The target was the cyclic nucleotide-binding domain protein of Tetrahymena thermophila.

Target sequence: MCSGQIGDKGASGLGSGLAKCINLSNLTLSLGGNQIGDEGASGLGSALANCVILSNLTLELDGNQIGDEGASVLGFALAKCINLSNLTLNLGQNQIGAKGASDLGSGLAKCINLSNLTLHLKDNEIDAKGTSGLGSALAKCINLSNLTLNLRLNQFDAKGASGLGSALAKCINLSNLTLELEQKQFICFGL

Starting nanobody, numbered sequentially along the chain: QVQLVETGGGLVQPGGSLRLSCTASGFAVSLANLRWVRQAPGKGLEWLSGIRAQTGRKTYADSVKGRFTISRDNAKNTLYLQMNSLQPDDTAVYFCAAHPGYVYGSGWYFYEPAYWGQGTQVTVSS

Co-folded model of the target and the binder:
């Protein structure tokens, strides 16, 4: 019996339609909680790669089933959005690990006009290797001036956090950095 | 009201085993991203293991892979950590944590913030 990839089918269909919208310069997609996996993420990425005049993108894909493969394809597809200057990408509560995080950063580093990046990767499977890979890749975003990076509730320790900080210190043009690395907020009881 | 309660900690000799329990109320463990984390004396938090809500995928830190097993019992609304071959370096306070979720229509959504238990002490010494 075929398990339904209902979210993947919907995401791919939306991608097909978007690929035909040749004049998009601003796009917001709210697709959180839709059971989208790597296949659906690939379909969306392929479509976005054709949106060549896109300058502002907000893509909400939180609470789906996207892993390394889907994250990699999204990063590489966004690398073709050479006019992109502002990106908000929410990939929280997915299954993205070290490879996906690194490849996503590497793809975004090729967005030569990107100046503002908000990247939510909270509650994924990113370990210390992944934070180092992501940091090293984002360090190559030499035109980036504002970065918000949320990596809360992942799988790295203080060494991984330190490695990320060291990599981001190389972003000499970065004016504003918001870095959310907390793995646990201890709640005081009875106070 | 969301609550997580860890039990099963204690004193054990090197090479011994313990099973930790984390009983949840106010949400279903079957709909939550679940994890175990520990904090050794004077150290930061160390993620150990987790279960993804939508897929049931289990992951482990290299430091515990092969020795620890995460599981859940949806009927008892309880998360477990079976810990084998314990060594003194495993001495820590162990916390369970959950990112509760819910299903609405065809969507699967998660609440903010994530919730943590109070912790249970595990001491491994000869």
């Amino acid at each position: 019996m075929c398990s339904g990839q209902i979210g993947d089918k919907g995401a791919s269909g939306l991608g097909s339609g978007l690929a035909k919208c040749i004049n998009l310069s601003n796009l917001t997609l709210s697709l959180g909680g839709n059971q989208i996996g790597d296949e659906g993420a690939s379909g969306l990425g392929s479509a976005l790669a054709n949106c060549v005049i896109l300058s502002n993108l907000t893509l909400e894909l939180d609470g789906n089933q996207i892993g390394d493969e889907g994250a990699s394809v999204l990063g590489f597809a966004l690398a073709k959005c050479i006019n992109l200057s502002n990106l908000t990408l929410n990939l929280g509560q997915n299954q993205i690990g070290a490879k996906g995080a690194s490849d996503l950063g590497s793809g975004l580093a090729k967005c030569i006009n990107l100046s503002n990046l908000t990247l939510h990767l909270k509650d994924n499977e990113i370990d210390a290797k992944g934070t180092s890979g992501l940091g090293s890749a984002l360090a190559k975003c030499i035109n980036l001036s504002n970065l918000t990076l949320n990596l809360r509730l992942n799988q790295f320790d203080a060494k991984g956090a330190s490695g990320l900080g060291s990599a981001l210190a190389k972003c000499i043009n970065l004016s504003n950095l918001t870095l959310e690395l907390e793995q646990k907020q201890f709640i005081c009881f009875g106070l | 009201q969301v609550q997580l309660v860890e039990t099963g900690g204690g004193l054990v000799q090197p090479g011994g085993s313990l099973r930790l329990s984390c009983t949840a109320s106010g949400f279903a463990v079957s709909l939550a991203n679940l994890r175990w984390v520990r904090q050794a004396p004077g150290k930061g938090l160390e993620w150990l293991s987790g279960i993804r809500a939508q897929t049931g995928r289990k992951t482990y830190a290299d430091s515990v892979k092969g020795r620890f097993t995460i599981s859940r019992d949806n009927a008892k609304n309880t998360l477990y950590l079976q810990m084998n071959s314990l060594q003194p370096d495993d001495t820590a306070v162990y916390f369970c944590a959950a990112h509760p979720g819910y299903v609405y229509g065809s969507g699967w959504y998660f609440y903010e913030p994530a919730y943590w238990g109070q912790g249970t002490q595990v001491t491994v010494s000869s």

All structures and binding outcomes here were predicted from modeled complexes, and none was measured.

The first variant changed Gly107 to Arg in the binder's CDR3, and its predicted binding surpassed that of the starting design. Glycine had only grazed target Gly33, whereas arginine hydrogen-bonded to the backbone of target Gly32. Binder Gln54 also gained a hydrogen bond to the backbone of target Asn64. A long hydrogen-bond donor probably suited this glycine-rich loop, which offered mostly backbone. The variant became the current lead.

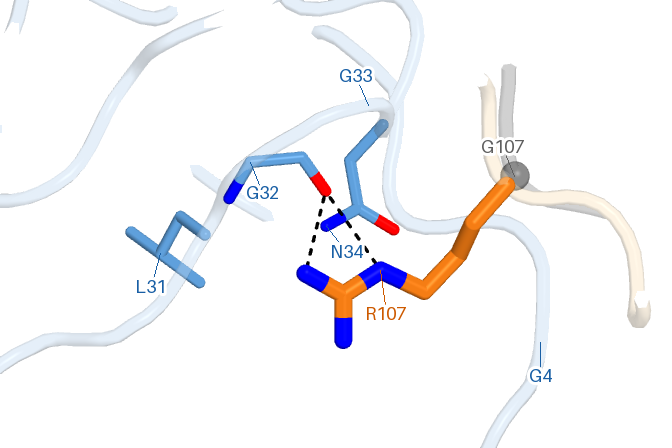
Gly107 to Arg near target Gly32, Gly33 and Asn34, with the old side chain in gray, the new one in orange and target residues in blue. The close-ups each come from a single predicted structure, whose polar contacts are dashed; some don't hold up in repeat predictions, and the text doesn't count them.

With Thr55 to Phe in CDR2, predicted binding came out far weaker than for the current lead. Threonine had rested against target Gln65 and hydrogen-bonded to target Gln95. The variant could not be placed reliably on the target, perhaps because the ring added bulk and removed the hydroxyl at a polar site.

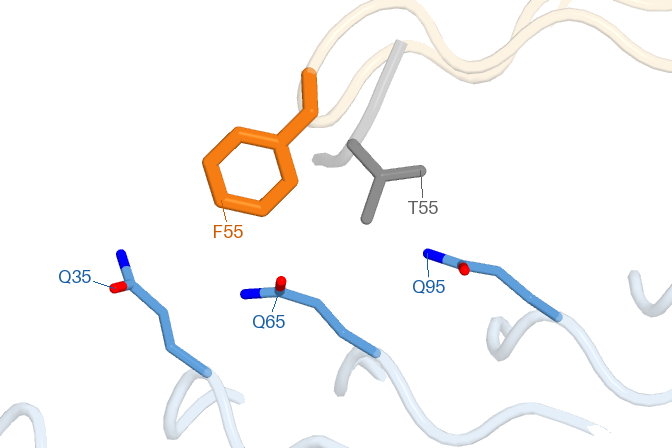
Thr55 to Phe, with target Gln35, Gln65 and Gln95.

Taken together, Asn33 to His, Arg107 to Gly and Phe110 to Asp appeared to strongly disfavor modeled binding. In the lead, Asn33 had hydrogen-bonded to target Asp123, Arg107 had bonded to the backbone of target Gly32, and Phe110 had lain against target Gly63 and Gln93. No dependable complex emerged, and the loss could not be assigned to any one mutation.

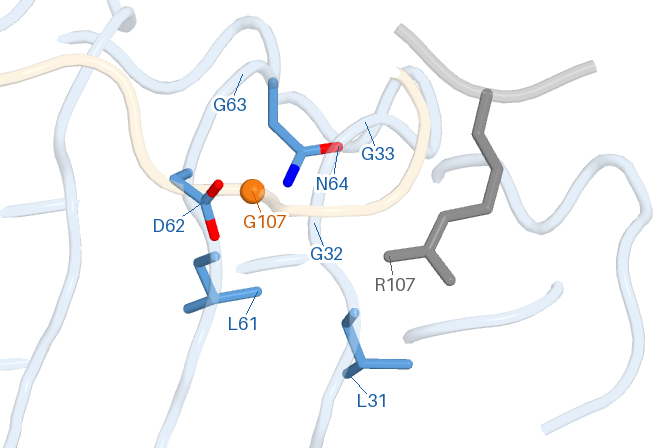
Arg107 to Gly, overlaid on the earlier design's pose, near target Gly32, Gly33 and Asp62.

The Arg52 to Gly variant was predicted to associate far less readily than the current lead. This CDR2 arginine had pressed against target Asp123, formed a salt bridge with it, and hydrogen-bonded to the target backbone at Asn94 and Asp123. Glycine offered neither the charge nor the reach, which likely explained why the binding mode became uncertain.

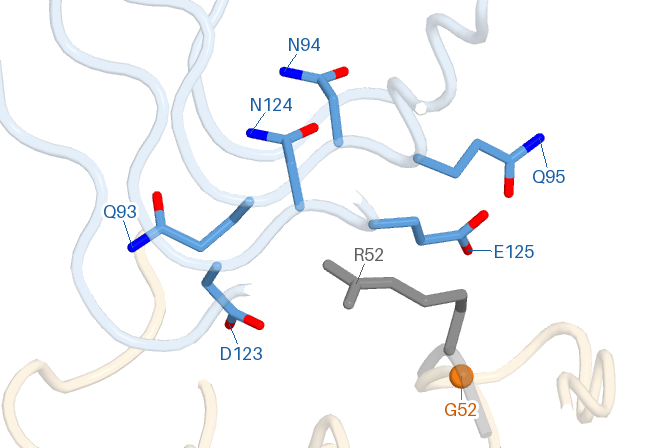
Arg52 to Gly, overlaid on the earlier design's pose, with target Asn94, Asp123 and Glu125.

Computed binding by the Arg35 to Asn variant trailed that of the current lead by a wide margin. Arg35, in CDR1, had made a second salt bridge to target Asp123 and leaned on target Leu153. The variant had no well-defined placement, suggesting that a short, neutral amide could not stand in for the long, charged side chain.

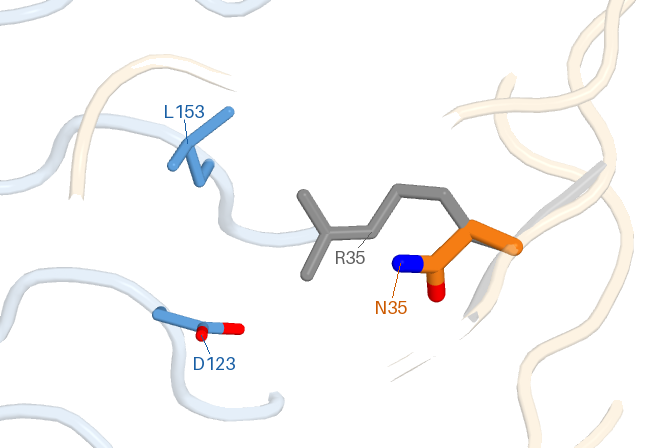
Arg35 to Asn, overlaid on the earlier design's pose, beside target Asp123 and Leu153.

With Arg35 to Ile, Arg57 to Gly and Ala114 to Phe, binding was predicted to be much weaker than for the current lead. The two arginines had paired with target Asp123 and Glu125, respectively, and Ala114 had sat against target Leu153. Lost salt bridges or crowding by the new ring could have contributed, but there was no reliable structure to distinguish them.

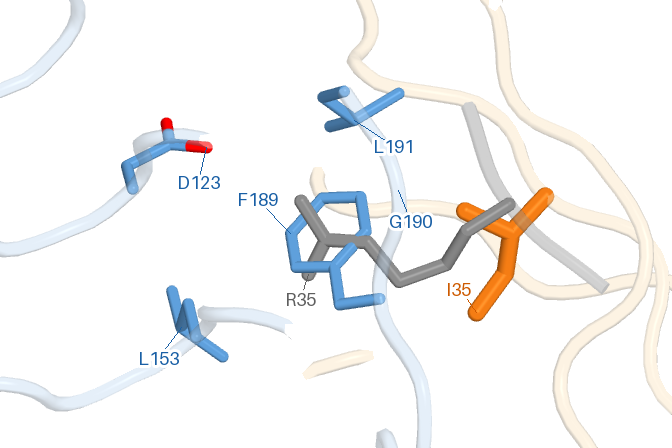
Arg35 to Ile, with target Asp123, Leu153 and Phe189.

Taken on its own, Arg57 to Leu appeared to disfavor predicted binding heavily. In CDR2, Arg57 had lain along target Gln95 and formed a salt bridge with target Glu125. Leucine retained nonpolar bulk, yet the variant found no convincing fit, so the charge or length of arginine probably mattered.

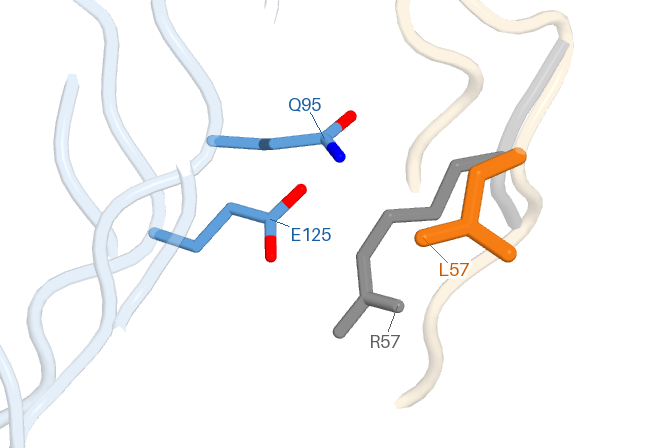
Arg57 to Leu, overlaid on the earlier design's pose, beside target Gln95 and Glu125.

The His99 to Leu variant was expected to associate more readily than the current lead. This CDR3 histidine had contacted target Gln93, Asp123 and Leu153, with a hydrogen bond to Asp123. Leucine kept only the packing against Gln93 and Asp123, and binder Gln54 lost its bond to the backbone of target Asn64. The contacts did not explain the gain, although leucine may have been less costly to bury than a polar ring. The variant became the current lead, carrying Leu99 and Arg107.

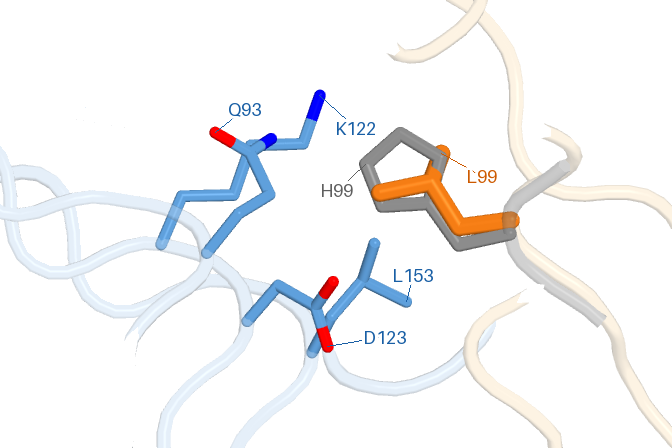
His99 to Leu among target Gln93, Lys122, Asp123 and Leu153.

For the variant combining Arg35 to Val, Arg52 to Tyr and Ser106 to Glu, predicted binding fell far behind that of the current lead. Both arginines had formed salt bridges with target Asp123 and hydrogen bonds to target backbone, while Ser106 had rested on target Gly4. No trustworthy complex resulted. Losing the arginines was a plausible cause, given the earlier single mutations at those positions.

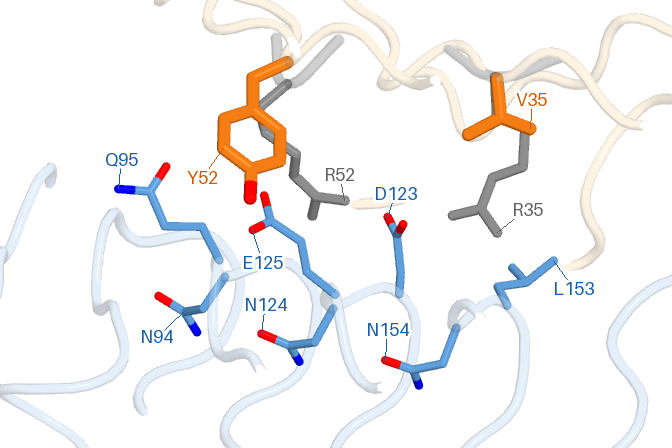
Arg52 to Tyr and Arg35 to Val, overlaid on the earlier design's pose, with target Asn94, Asp123 and Leu153.

With Ser106 to Gly, Glu112 to Asp and Tyr115 to Leu, all in CDR3, modeled binding came out stronger than for the current lead. Glu112 had only brushed target Lys122 in that lead, whereas Asp112 formed salt bridges with target Lys122 and Arg152. Gly106 traded packing against target Gly4 for light contact with target Ser3, Gln5 and Gly33, and position 115 made no consistent contact before or after. Binder Thr59 gained a hydrogen bond to target Gln155, while binder Gln54 lost its packing against target Asn64. The shorter acid may have fitted the basic pair better, but no variant isolated it. All three mutations passed into the current lead.

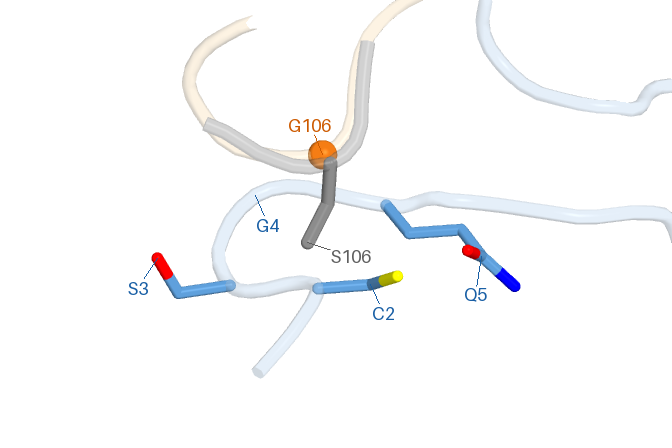
Ser106 to Gly beside target Cys2, Ser3, Gly4 and Gln5.

By itself, Gly106 to Val appeared highly unfavorable to predicted binding. Glycine had skimmed target Ser3, Gln5 and Gly33, and with valine the binder's placement became uncertain. Since serine had also been accommodated here, the branched side chain may have crowded the target's N-terminus or strained CDR3.

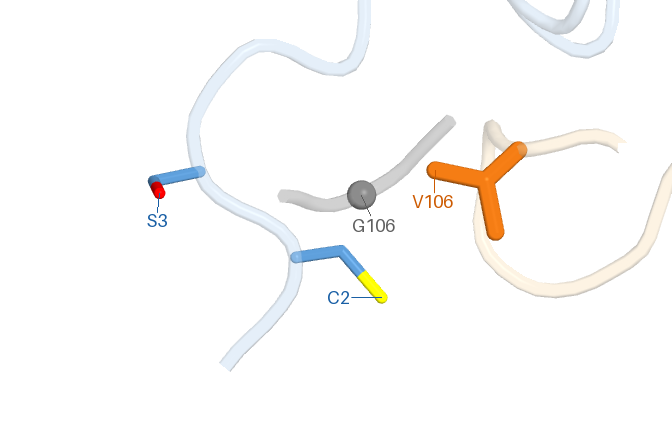
Gly106 to Val, overlaid on the earlier design's pose, near target Cys2 and Ser3.

A variant with Arg52 to Asn, Leu99 to Met and Pro113 to Ile was predicted to associate much less readily than the current lead. Arg52 had engaged target Asn94 and Asp123, Leu99 had sat against target Gln93 and Asp123, and Pro113 had grazed target Gln185 and Ile187. The new contacts could not be established. The result fitted a need for Arg52, though the other mutations may have contributed.

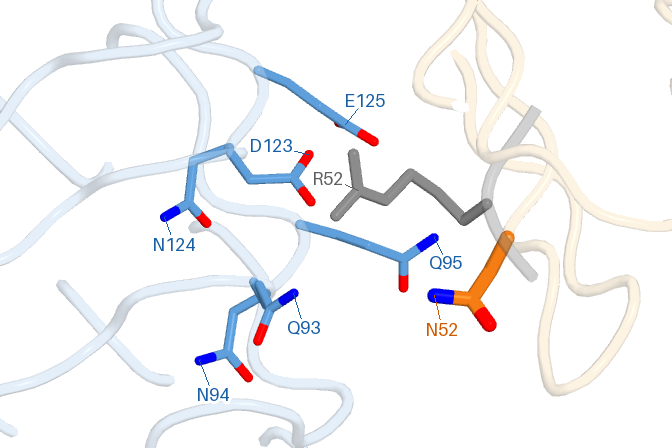
Arg52 to Asn, with target Asn94, Gln95 and Asp123.

Expected binding by the variant carrying Gly105 to Ser, Arg107 to Lys and Pro113 to Gly lagged far behind that of the current lead. Lys107 lost arginine's hydrogen bond to target Gly32 and made only glancing contacts. Ser105 and Gly113 touched the target lightly, as their predecessors had, and binder Trp116 exchanged contact with target Gln183 for Phe186. Positive charge alone may have been insufficient at 107, but removing a glycine and a proline could also have changed the loop's preferred shape.

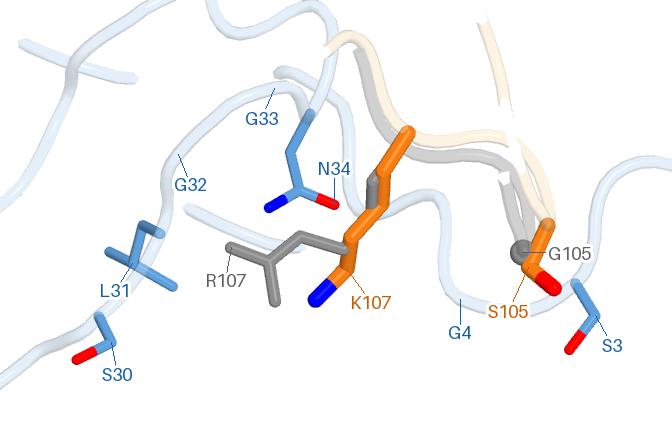
Arg107 to Lys and Gly105 to Ser near target Ser3, Gly4, Gly32 and Gly33.

With Thr55 to Ile, computed binding came out far weaker than for the current lead. Isoleucine lost the hydrogen bond to target Gln95 and scarcely reached target Gln65. Neighboring binder Gln54 also lost its hold on target Gly63 and Gln65. New packing by binder Leu99 on target Leu153 and binder Pro113 on target Gln185 did not compensate. Together with the phenylalanine result, this suggested that position 55 needed a small, polar side chain.

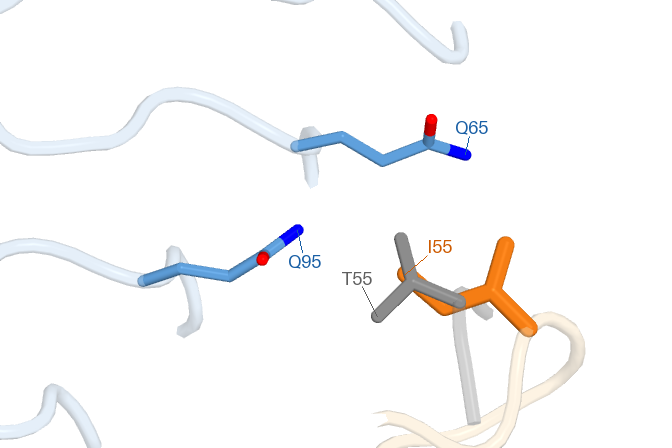
Thr55 to Ile beside target Gln65 and Gln95.

Taken alone, Arg35 to Tyr appeared to strongly disfavor modeled binding. In this lead, Arg35 lacked its earlier salt bridge but lay against target Leu153 and hydrogen-bonded to the target backbone at Leu153 and Asn154. Tyrosine gave no reliable complex, possibly because a rigid ring could not reproduce arginine's flexible reach and multiple donors.

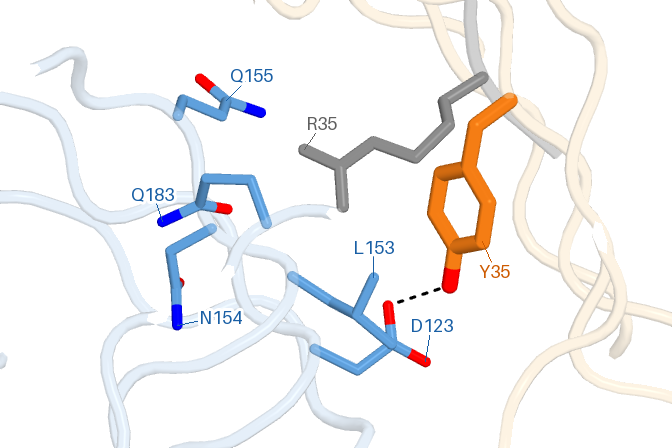
Arg35 to Tyr, with target Asp123, Leu153 and Asn154.

The Asn33 to Arg variant was predicted to associate far less readily than the current lead. Asn33, in CDR1, had hydrogen-bonded to target Asp123, and the variant's binding mode was unresolved. Although arginine can pair with aspartate, binder Arg35 and Arg52 were already nearby, so another large cation may have brought crowding and repulsion.

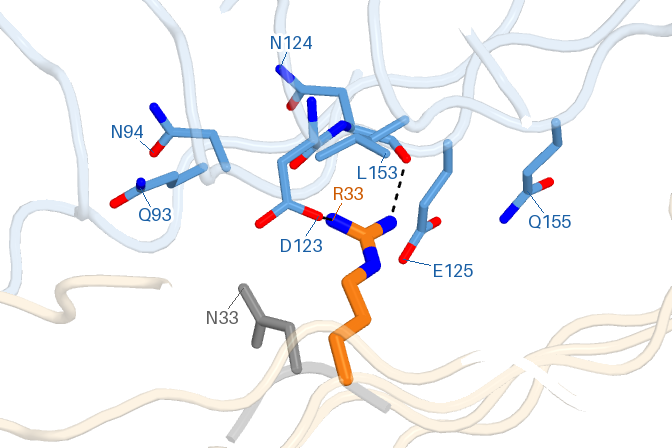
Asn33 to Arg, with target Gln93, Asp123 and Glu125.

Predicted binding by the Gly105 to Pro variant fell far short of that of the current lead. Glycine had made faint contact with target Ser3 and Gly4, and proline made no lasting contact. So small a loss hardly explained the result, but proline may have restricted a backbone shape that CDR3 needed.

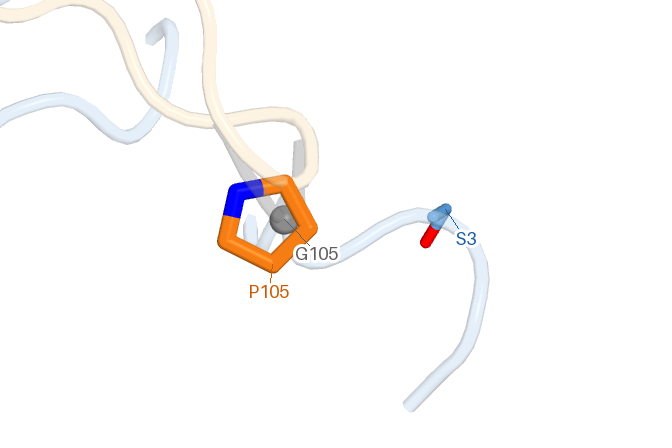
Gly105 to Pro, with target Ser3.

With Ala114 to Glu in CDR3, modeled binding came out much weaker than for the current lead. Glu114 stayed against target Leu153 and added a backbone hydrogen bond to target Gln185, while binder Arg107 gained packing on target Gly33 and a salt bridge with target Asp62. However, binder Arg35 gave up its contacts with target Leu153 and bonded to the backbone of target Gln183, and binder Gln54 lost its bond to target Gly63. The new acid may have diverted Arg35, at a cost greater than the added contacts repaid.

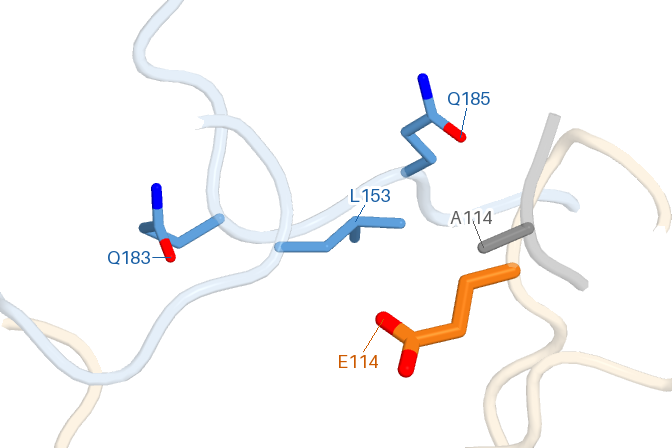
Ala114 to Glu beside target Leu153, Gln183 and Gln185.

The best design overall carried His99 to Leu, Ser106 to Gly, Gly107 to Arg, Glu112 to Asp and Tyr115 to Leu. It was predicted to bind far better than the starting nanobody, and its interface was modeled with confidence.

Final sequence: QVQLVETGGGLVQPGGSLRLSCTASGFAVSLANLRWVRQAPGKGLEWLSGIRAQTGRKTYADSVKGRFTISRDNAKNTLYLQMNSLQPDDTAVYFCAALPGYVYGGRWYFYDPALWGQGTQVTVSS

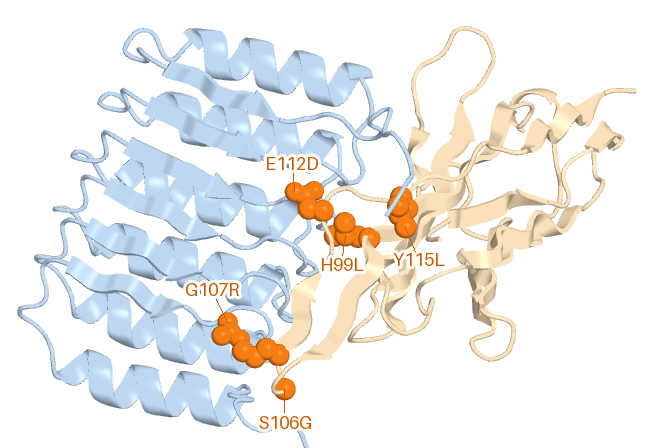
The whole final complex, with the target in pale blue, the binder in pale orange and side chains that differ from the start as orange spheres.

The predictions favored a binder that matched the charges and exposed backbone of the target's loops. At the center, binder Arg52 and Asn33 engaged target Asp123, binder Arg57 paired with target Glu125, and binder Arg35 reached the target backbone at Leu153 and Asn154. Alongside them, binder Gln54 and Thr55 supplied polar partners for target Gly63, Gln65 and Gln95.

In CDR3, the models preferred leucine to histidine at 99, against target Gln93 and Asp123, and arginine at 107 as a donor to target Gly32. The short acid Asp112 bridged target Lys122 and Arg152, though its apparent benefit was seen only together with binder Gly106 and Leu115. Binder Trp108 bonded backbone to backbone with target Gly33, binder Phe110 covered target Gly63 and Gln93, and binder Ala114 fitted against target Leu153. Framework residues Leu45, Trp47, Phe95 and Trp116 provided nonpolar surfaces for target Gln155, Gln183 and Lys184.

The predictions argued against replacing the binder's arginines at 35, 52 or 57, or placing a larger hydrophobic residue at 55. They also disfavored arginine at 33, proline at 105, valine at 106 and glutamate at 114. Extra contacts were a poor guide to predicted binding when they came at the expense of those made by binder Arg35 or Gln54.